# Reading a Helical Interface: A Minibinder Against an LprI-Family Protein

The target was a lysozyme inhibitor LprI family protein from Pseudomonadaceae, possibly a single domain of it. The binder was an 87-residue minibinder. All structures and all shifts in binding described here were computed; none was checked by experiment.

Target sequence: MYRKSAATFFLAGAFAGVAHAASMKESICNSASNEGEMYQCLKHQLNTADSTLNKSYKTLVARYKNNGTQQAQGAKPQDIYLKKAQIAWIRFRDESCDFETYEAITGSGFGTIYTACLLEKTLERVNYLQWYVEHP

Starting binder sequence: EEEEEEEEEVKQIRYEQYKRNADLYAEIYEDDISDDDRDELKELIKEMPDLDAEEFFKVYEKKFLKLIKKIEEDEDEEEEEEEEEEE

Predicted complex (target, then binder):
Amino acid sequence: MYRKSAATFFLAGAFAGVAHAASMKESICNSASNEGEMYQCLKHQLNTADSTLNKSYKTLVARYKNNGTQQAQGAKPQDIYLKKAQIAWIRFRDESCDFETYEAITGSGFGTIYTACLLEKTLERVNYLQWYVEHP
Amino acid sequence: EEEEEEEEEVKQIRYEQYKRNADLYAEIYEDDISDDDRDELKELIKEMPDLDAEEFFKVYEKKFLKLIKKIEEDEDEEEEEEEEEEE
Repeated sequence: MYRKSAATFFLAGAFAGVAHAASMKESICNSASNEGEMYQCLKHQLNTADSTLNKSYKTLVARYKNNGTQQAQGAKPQDIYLKKAQIAWIRFRDESCDFETYEAITGSGFGTIYTACLLEKTLERVNYLQWYVEHP
Repeated sequence: EEEEEEEEEVKQIRYEQYKRNADLYAEIYEDDISDDDRDELKELIKEMPDLDAEEFFKVYEKKFLKLIKKIEEDEDEEEEEEEEEEE
């Protein structure tokens, strides 16, 4: 008996932030047996993803700066656009996760839920940059 | 008391996240900035890990983001000067 009505509290786990944590539990942190282990796993994975993100970004900046390509008429150098996109992405990730985890802010487990959101967004950005790393 | 604990947890989570952001910004601005700005940025990054959350937010918002904004404004001014020379 599933209804579309939002008037019931029986749709536990409907928050976008909880969905991120559930997704990470299923895919990356499936060996965590409690919230403390889950939080530590997510923090570790996020640190790893950040390291990959930074390596990928630096590889691409160096490639496009040293490619020998002259500045296109009326455009900035390509590595400058990548730099601006990366700065904008940091703001996008943070604001998006604030939006998506809003309902979790006063509940237990907020740190886990918020960190899962950050990780999911960061992995998406890593995939984006890695495509360019692999397709020079 | 319960409300105060929840507010402190949120501050701690945001503190950890903004520490991560400071490192990310430092990686982005590693090149193409003055030696003075690079030295100041490195000093701020070195200082931040030892701060508690309240002290970190004061340094992060007052000094770090202000330095980043200054760096970005200097880049924009340089572009404007190049355009004026062409005219």

The starting design laid its first helix along a mostly helical face of the target. Near the start of that helix, Val10 and Ile13 packed against a greasy patch containing the target's Phe110 and Tyr114, while Arg14 paired with the target's Asp98. Midway, Asn21 hydrogen-bonded to the target's Arg93 and Asp94. Further on, Leu24, Tyr25, Ile28 and Tyr29 covered the target's Ile87 and Ile90. Acidic residues at the helix end, in the following loop and on the third helix faced target lysines: Lys58, Lys65, Lys76 and Lys83.

## Arginine for Glu6, lysine for Arg14, valine for Ile28

The first mutant carried all three replacements on helix 1. Glu6 had packed on the target's Thr106, Arg14 had paired with Asp98, and Ile28 had packed among Tyr57, Lys83, Gln86 and Ile87. According to the structural model, the trio left binding about unchanged, so the starting design remained the current lead. Arg6 added a hydrogen bond to the backbone of Thr106, and Val28 kept its predecessor's contacts. Lys14 still paired with Asp98, probably because it too is positively charged.

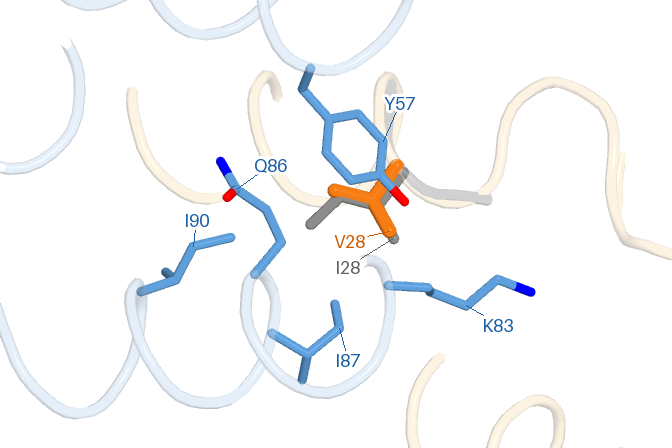
Valine in place of Ile28, with the new side chain orange, the old one gray and the target's Tyr57, Lys83, Gln86, Ile87 and Ile90 blue. Dashes in these pictures mark polar contacts in a single prediction; the description keeps to bonds found in a majority of the models.

## Leucine for Tyr18, glutamine for Tyr29, glutamate for Asp31

Of these three binder residues, only Tyr29 had steady contacts, packing on the target's Lys83 and Ile87. The mutant with all three replacements was predicted to grip the target far less tightly, and the lead was kept. Glu31 gained a salt bridge with Lys65, and Leu18 still touched nothing steadily. Gln29 hydrogen-bonded to Lys83 but no longer packed on Ile87; a polar amide is likely a poor substitute for an aromatic ring beside that nonpolar residue.

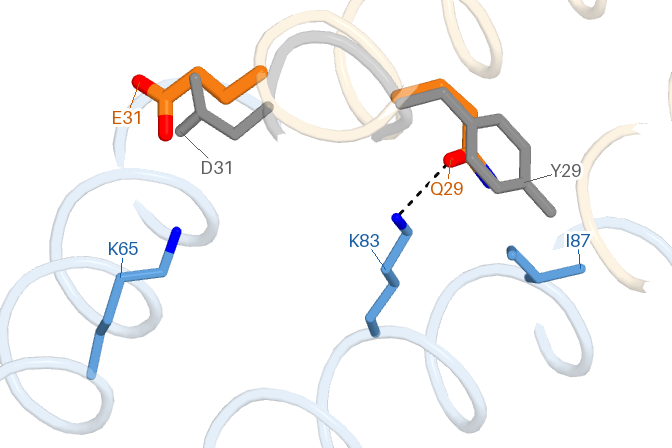
Glutamine in place of Tyr29 and glutamate in place of Asp31, near the target's Lys65, Lys83 and Ile87.

## Tyrosine for Glu16, glutamine for Ile28, glutamine for Glu30

Glu16 had hydrogen-bonded to the target's Tyr39, Ile28 had packed around Ile87, and Glu30, in the loop, had paired with Lys58. Grafting the three replacements onto the current lead was predicted to loosen its grip severely, and none was carried forward. The model could not place this mutant reliably, so its new contacts cannot be read. One plausible factor is that Gln28 put a polar group where the target offers a largely nonpolar surface.

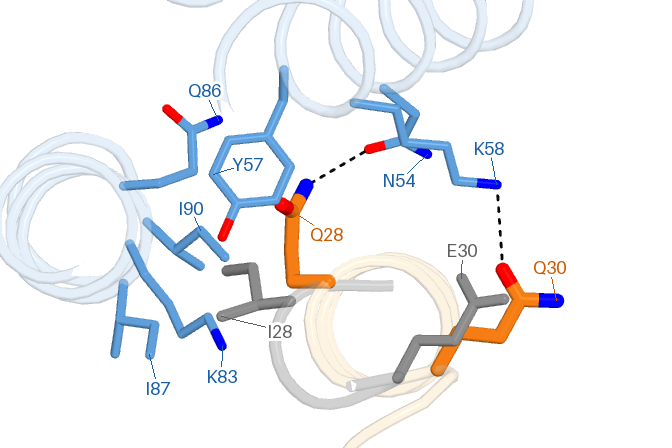
Glutamine in place of Ile28 and of Glu30, with the target's Asn54, Tyr57, Lys58, Lys83, Gln86, Ile87 and Ile90.

## Glutamine for Glu6, asparagine for Gln17, serine for Asn21, valine for Ile28

Four helix 1 residues changed together. Glu6 had packed on Thr106, Gln17 had hydrogen-bonded to Asp94 and packed on Tyr114, Asn21 had bonded to Arg93 and Asp94, and Ile28 had packed around Ile87. The predicted outcome for binding was an improvement, and all four replacements entered the current lead. Gln6 now hydrogen-bonded to the backbone of Ile105 and Gly107, and Asn17 added a bond to Tyr114 and packing on Leu118. Ser21 and Val28 kept the old contacts. The gains at 6 and 17 may have helped, but the group was never split.

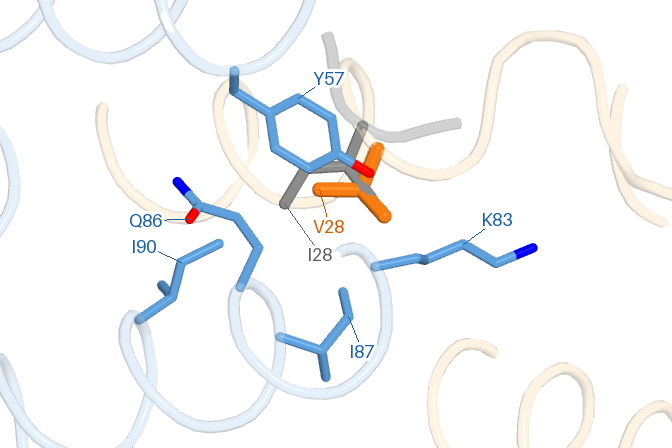
Valine in place of Ile28, beside the target's Tyr57, Lys83, Gln86, Ile87 and Ile90.

## Tyrosine for Arg14, phenylalanine for Val28, tyrosine for Glu72

In the new lead, Arg14 paired with Asp98 and packed on Phe110 and Tyr114. Val28 sat among Tyr57, Lys83, Gln86 and Ile87, and Glu72, on helix 3, lay only at the edge of Lys84. Probably, the three replacements left the binder holding the target less tightly, and the lead stood. Phe28 reached Leu53, Asn54 and Ile90, and Tyr72 packed on Lys84 and Ile87. Tyr14 kept the packing but, being uncharged, lost the salt bridge with Asp98, which may explain the decline.

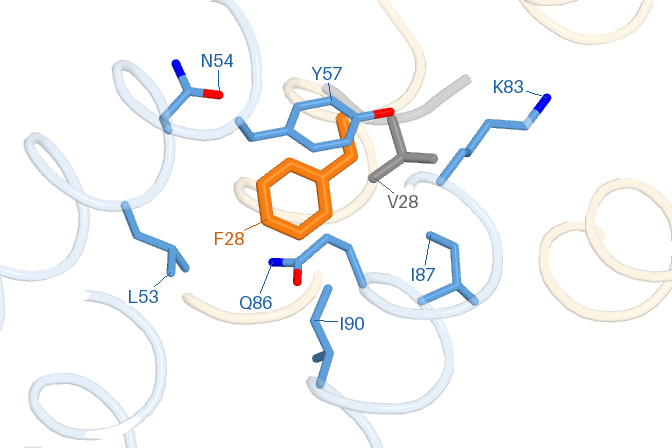
Phenylalanine in place of Val28, with the target's Leu53, Asn54, Tyr57, Lys83, Gln86, Ile87 and Ile90.

## Histidine for Arg14, methionine for Leu24, phenylalanine for Tyr29, isoleucine for Leu65

Arg14 held Asp98, Leu24 packed on Leu53 and Ile90, Tyr29 packed on Lys83 and Ile87, and Leu65 on helix 3 made slight contact with Arg91. The binder bearing these four replacements was predicted to engage the target less tightly than the current lead, which was retained. Met24 shifted toward Asp50, Trp89 and Arg93, while Phe29 kept its contacts and Ile65 lost its own. Glu72 gained a salt bridge with Arg91. Here too the salt bridge from position 14 was gone, a likely contributor.

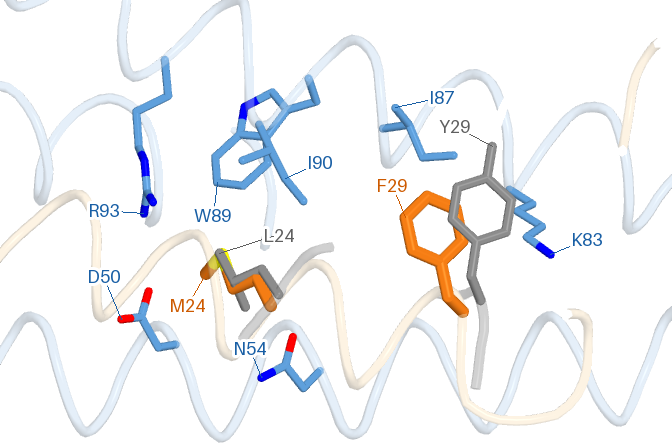
Methionine in place of Leu24 and phenylalanine in place of Tyr29, near the target's Asp50, Asn54, Lys83, Ile87, Trp89, Ile90 and Arg93.

## Arginine for Glu16, asparagine for Leu65, serine for Glu79

Glu16 and Leu65 had only marginal contacts, with Tyr39 and Lys43 and with Arg91 respectively. Glu79, on helix 3, packed on Lys76 and formed a salt bridge with it. According to the structural model, this mutant bound far less well, and the lead did not change. Arg16 and Asn65 gained nothing steady. Ser79, short and uncharged, kept only a faint contact with Lys76 and Ile80, so the lost charge pairing may have mattered.

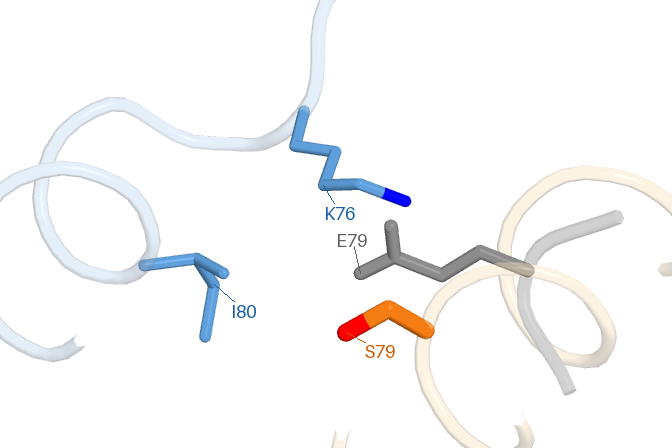
Serine in place of Glu79, with the target's Lys76 and Ile80.

## Alanine for Val10, proline for Leu24, phenylalanine for Tyr25, glutamine for Glu72

Val10 packed on Ile105 and Phe110, Leu24 on Leu53 and Ile90, and Tyr25 on Ile87 and Ile90; Glu72 grazed Lys84. The mutant with all four replacements was predicted to grip the target far less tightly, leaving the current lead in place. Its position on the target was too uncertain to read any contacts. Proline is a known helix breaker, and at position 24 it fell within the main binding helix, which is the likeliest problem.

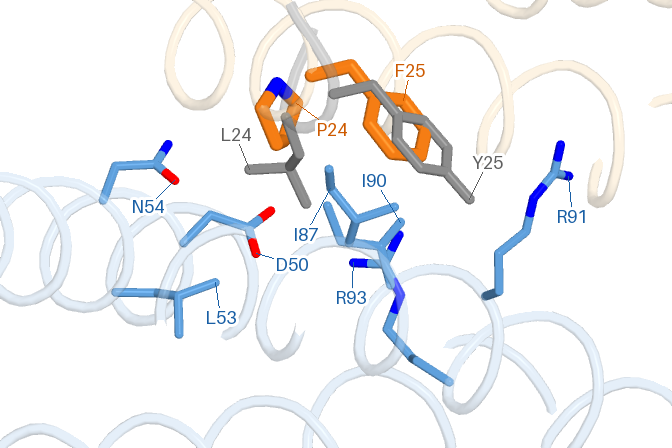
Proline in place of Leu24 and phenylalanine in place of Tyr25, with the target's Asp50, Leu53, Asn54, Ile87, Ile90, Arg91 and Arg93.

## Lysine for Arg14, histidine for Tyr25, isoleucine for Tyr29, glycine for Leu65

Arg14 paired with Asp98, Tyr25 packed on Ile87 and Ile90, Tyr29 on Lys83 and Ile87, and Leu65 lay lightly against Arg91. Grafting the four replacements onto the current lead was predicted to loosen its grip, and none was kept. Lys14 preserved every contact of Arg14, and Asp31 gained a salt bridge with Lys65. But His25 lost Ile87, and Ile29 and Gly65 touched nothing steadily. Thinner packing around Ile87 is a reasonable suspect.

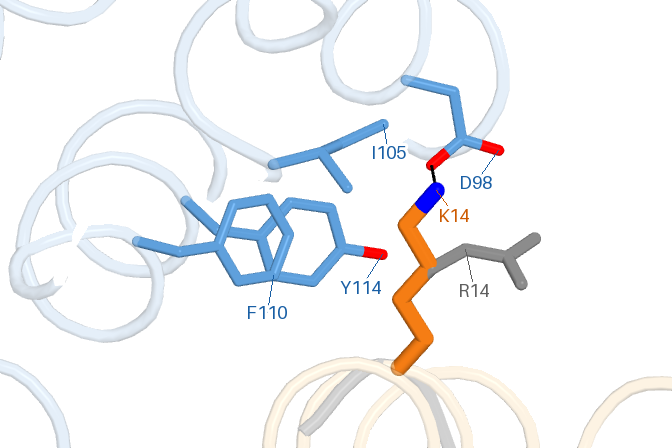
Lysine in place of Arg14, near the target's Asp98, Ile105, Phe110 and Tyr114.

## Tyrosine for Val10, lysine for Ser21, tryptophan for Tyr29

Val10 packed on Ile105 and Phe110, Ser21 hydrogen-bonded to Arg93 and Asp94, and Tyr29 packed on Lys83 and Ile87. The predicted outcome for binding was essentially no change, so the current lead was kept. Tyr10 held the same contacts as valine, and Trp29 still covered Ile87. Lys21 gave up the hydrogen bonds but formed a salt bridge with Asp94, an exchange that may have balanced out.

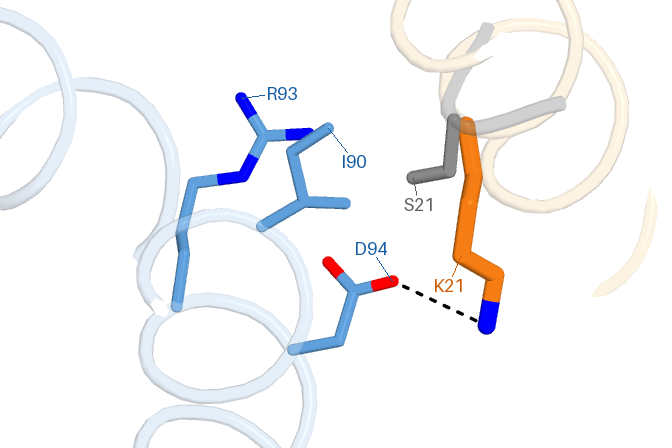
Lysine in place of Ser21, with the target's Ile90, Arg93 and Asp94.

## Glutamate for Gln6, tryptophan for Leu65, phenylalanine for Glu79

Gln6 hydrogen-bonded to the backbone of Ile105 and Gly107, Leu65 brushed Arg91, and Glu79 paired with Lys76. Probably, this mutant bound the target about as tightly as the lead, which again stayed as it was. Glu6 lost the hydrogen bonds, while Trp65 packed firmly on Arg91. Phe79 lost the salt bridge but packed on Lys76 and Pro77, and that larger contact surface may have compensated.

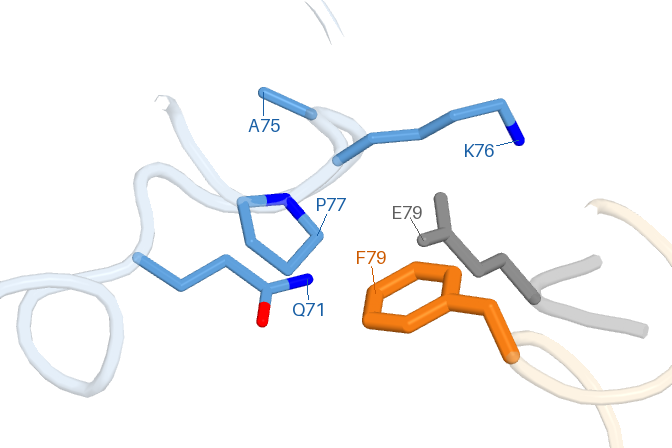
Phenylalanine in place of Glu79, with the old binder laid onto the new pose and the target's Gln71, Ala75, Lys76 and Pro77 shown.

## Glutamine for Ser21, arginine for Glu27, isoleucine for Leu65, lysine for Glu83

Ser21 bonded to Arg93 and Asp94, and Glu27 packed on Asn54 and paired with Lys58. Leu65 and Glu83 had only slight contacts, with Arg91 and Gly74. The binder bearing these replacements was predicted to engage the target less tightly than the current lead, and none went forward. Gln21 kept only the bond to Asp94, and Ile65 and Lys83 touched nothing steadily. Arg27 swapped a negative charge for a positive one near the target's Lys58, a probable cost.

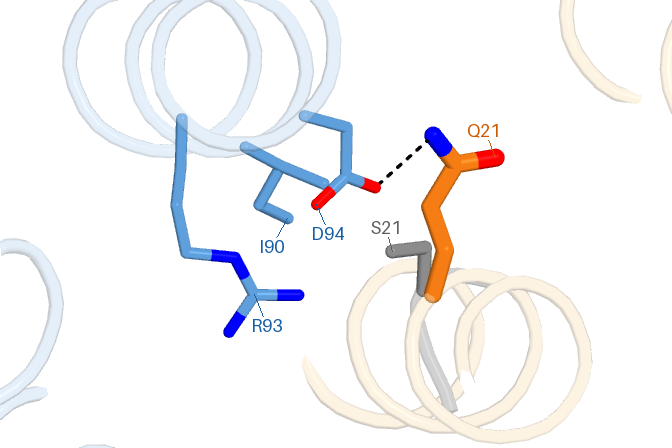
Glutamine in place of Ser21, near the target's Ile90, Arg93 and Asp94.

## Tryptophan for Ile13, phenylalanine for Arg14, tyrosine for Val28

Ile13 packed on Phe110, Gly111 and Tyr114, beside Arg14 with its salt bridge to Asp98; Val28 packed around Ile87. According to the structural model, the three aromatic replacements greatly weakened binding, and the lead was unchanged. Trp13 exchanged Tyr114 for Tyr39, and Tyr28 added Ile90 and a hydrogen bond to Gln86. Phe14 still packed on Phe110 and Tyr114 but could not pair with Asp98, which fits the losses seen with tyrosine and histidine there.

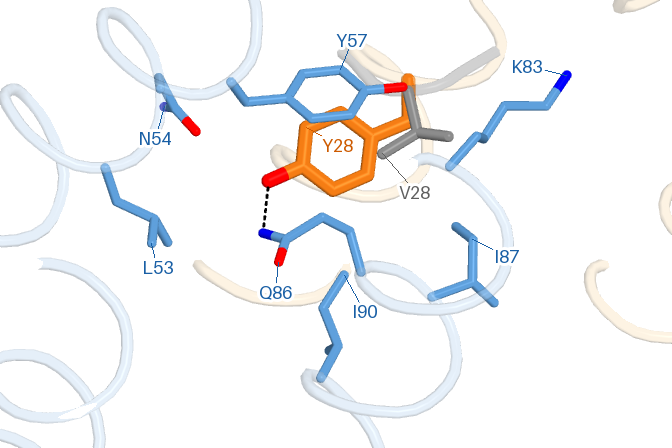
Tyrosine in place of Val28, with the target's Leu53, Asn54, Tyr57, Lys83, Gln86, Ile87 and Ile90.

## Tyrosine for Val10, alanine for Leu24, aspartate for Tyr29

Val10 packed on Ile105 and Phe110, Leu24 on Leu53 and Ile90, and Tyr29 on Lys83 and Ile87. The mutant with these replacements was predicted to grip the target less tightly, and the lead held. The whole binder shifted in its modelled position. Tyr10 kept its contacts, but Ala24 lost Leu53 and Asp29 lost everything steady. A smaller side chain and a charged one probably gave up useful nonpolar packing.

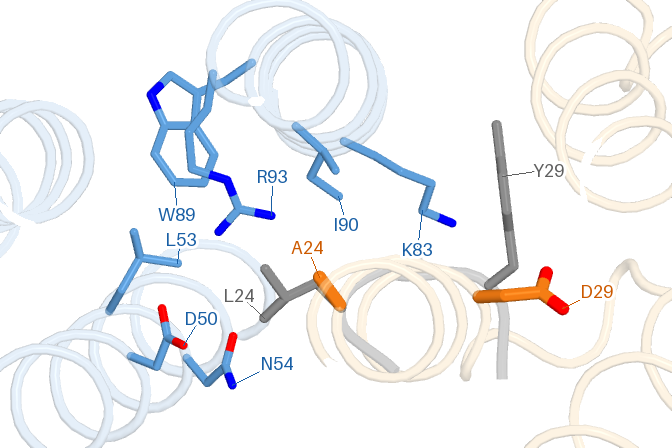
Alanine in place of Leu24 and aspartate in place of Tyr29, near the target's Asp50, Leu53, Asn54, Lys83, Trp89, Ile90 and Arg93.

## Threonine for Gln6, histidine for Arg20, leucine for Tyr25

Gln6 hydrogen-bonded to the backbone of Ile105 and Gly107, Arg20 bonded to Asn47, and Tyr25 packed on Ile87 and Ile90. Grafting the three replacements onto the current lead was predicted to improve its grip, and all three were carried forward. Thr6 kept only its packing on Thr106, His20 bonded to Asp50 instead, and Leu25 covered the same two isoleucines. Glu27 traded its Lys58 salt bridge for a bond to Asn54. With gains and losses mixed, the contacts do not explain the result.

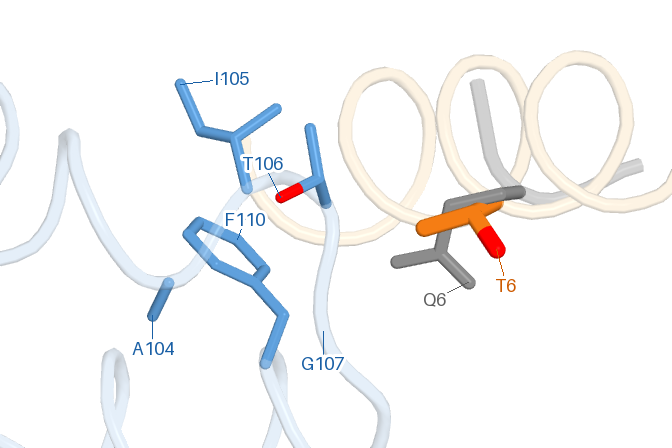
Threonine in place of Gln6, with the target's Ala104, Ile105, Thr106, Gly107 and Phe110.

## Aspartate for Ser21, aspartate for Glu27, tyrosine for Asp32

In the updated lead, Ser21 bonded to Arg93 and Asp94, Glu27 bonded to Asn54, and Asp32, in the loop, formed salt bridges with Lys65 and Lys83. The predicted outcome for binding was a steep decline, and the lead was kept. Asp21 paired with Arg93 but sat close to the like-charged Asp94, while Asp27 regained Lys58. Tyr32 packed on Val61 and Ile80 and bonded to Asp79, yet lost both salt bridges; removing a negative charge between two lysines may have been costly.

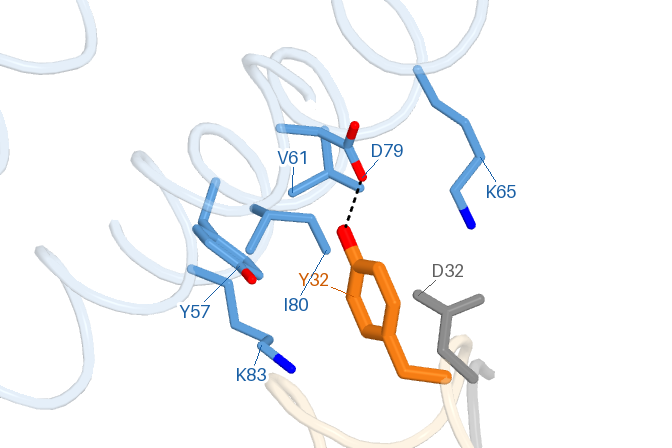
Tyrosine in place of Asp32, near the target's Tyr57, Val61, Lys65, Asp79, Ile80 and Lys83.

## Proline for Ser21, glutamine for Glu72, proline for Asp76, leucine for Glu83

Ser21 bonded to Arg93 and Asp94, Glu72 and Asp76 on helix 3 both paired with Lys84, and Glu83 had no steady contact. Probably, these replacements left the binder holding the target far less tightly, and none was adopted. No trustworthy placement emerged, so the new contacts remain unknown. Two prolines inside helices may well have disturbed the fold that presents the interface.

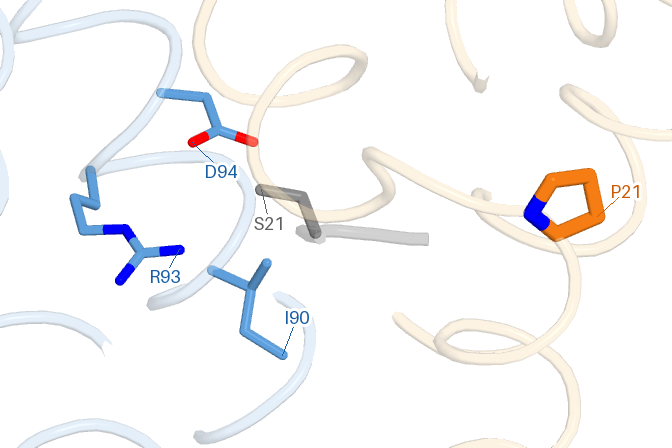
Proline in place of Ser21, with the variant laid onto the earlier design's pose and the target's Ile90, Arg93 and Asp94 shown.

## Serine for Thr6, alanine for Val10, alanine for Glu75

Thr6 packed on Thr106, Val10 packed on Ile105 and Phe110, and Glu75, on helix 3, packed on Ile80 and paired with Lys83. The binder bearing these three replacements was predicted to engage the target more tightly than the current lead, and it became the new lead. Ser6 added a hydrogen bond to the backbone of Thr106, Ala10 kept valine's contacts, and Glu27 regained its salt bridge with Lys58. Ala75 touched nothing steadily. The bonds gained may have outweighed the one lost, but the edits were not separated.

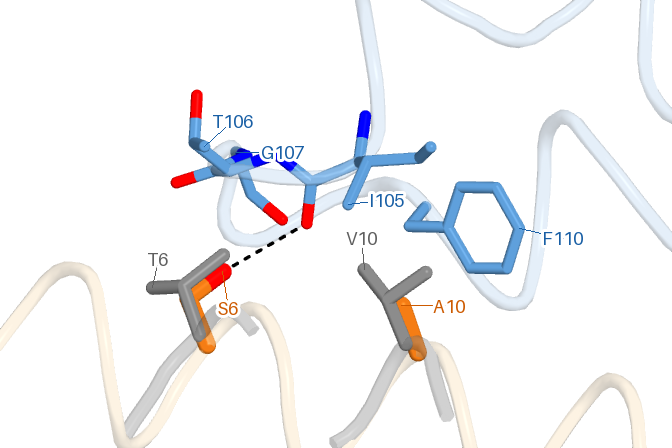
Serine in place of Thr6 and alanine in place of Val10, with the target's Ile105, Thr106, Gly107 and Phe110.

## The final design

That last lead was the best overall, predicted to bind far better than the starting design. It differed by Ser6, Ala10, Asn17, His20, Ser21, Leu25, Val28 and Ala75, and the model placed its interface with confidence.

Final binder sequence: EEEEESEEEAKQIRYENYKHSADLLAEVYEDDISDDDRDELKELIKEMPDLDAEEFFKVYEKKFLKLIKKIEEDADEEEEEEEEEEE

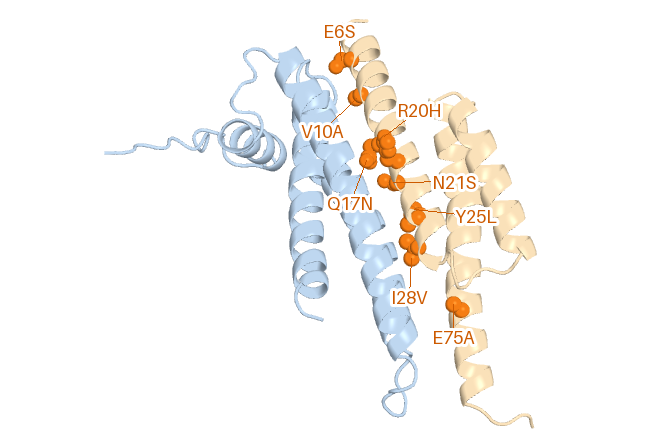
The whole final complex, with the target pale blue, the binder pale orange and the side chains that differ from the start shown as orange spheres.

## What this target wants from a binder

The predictions favor a first helix that carries most of the interface. At its start, position 6 suits a small polar residue near the target's Thr106, and alanine suffices at position 10 against Ile105 and Phe110. Ile13 is best left to pack on Phe110 and Tyr114. Position 14 needs a positive charge for Asp98: every uncharged or weakly basic replacement there came in a weaker mutant, while lysine kept the salt bridge.

In the middle, Asn17 and Ser21 offer compact polar contacts to Asp94 and its neighbors. Positions 24, 25 and 28 favor leucine, leucine and valine against Ile87, Ile90 and nearby residues; larger or polar side chains at 28 appeared only in weaker mutants. Tyr29 is worth keeping, although tryptophan was tolerated.

Toward the loop and helix 3, acids suit the target's lysines: Glu27 and Glu30 for Lys58, Asp31 and Asp32 for Lys65 and Lys83, and Glu72 and Asp76 for Lys84. Not every acid is essential, since Glu75 was replaced in the final step and phenylalanine was tolerated at 79.

What to avoid follows from the same chemistry: proline within the helices, positive charge beside the target's lysines, and the loss of Arg14's charge. Because replacements were always tested in groups, these are well-supported guesses about single positions, still awaiting measurement.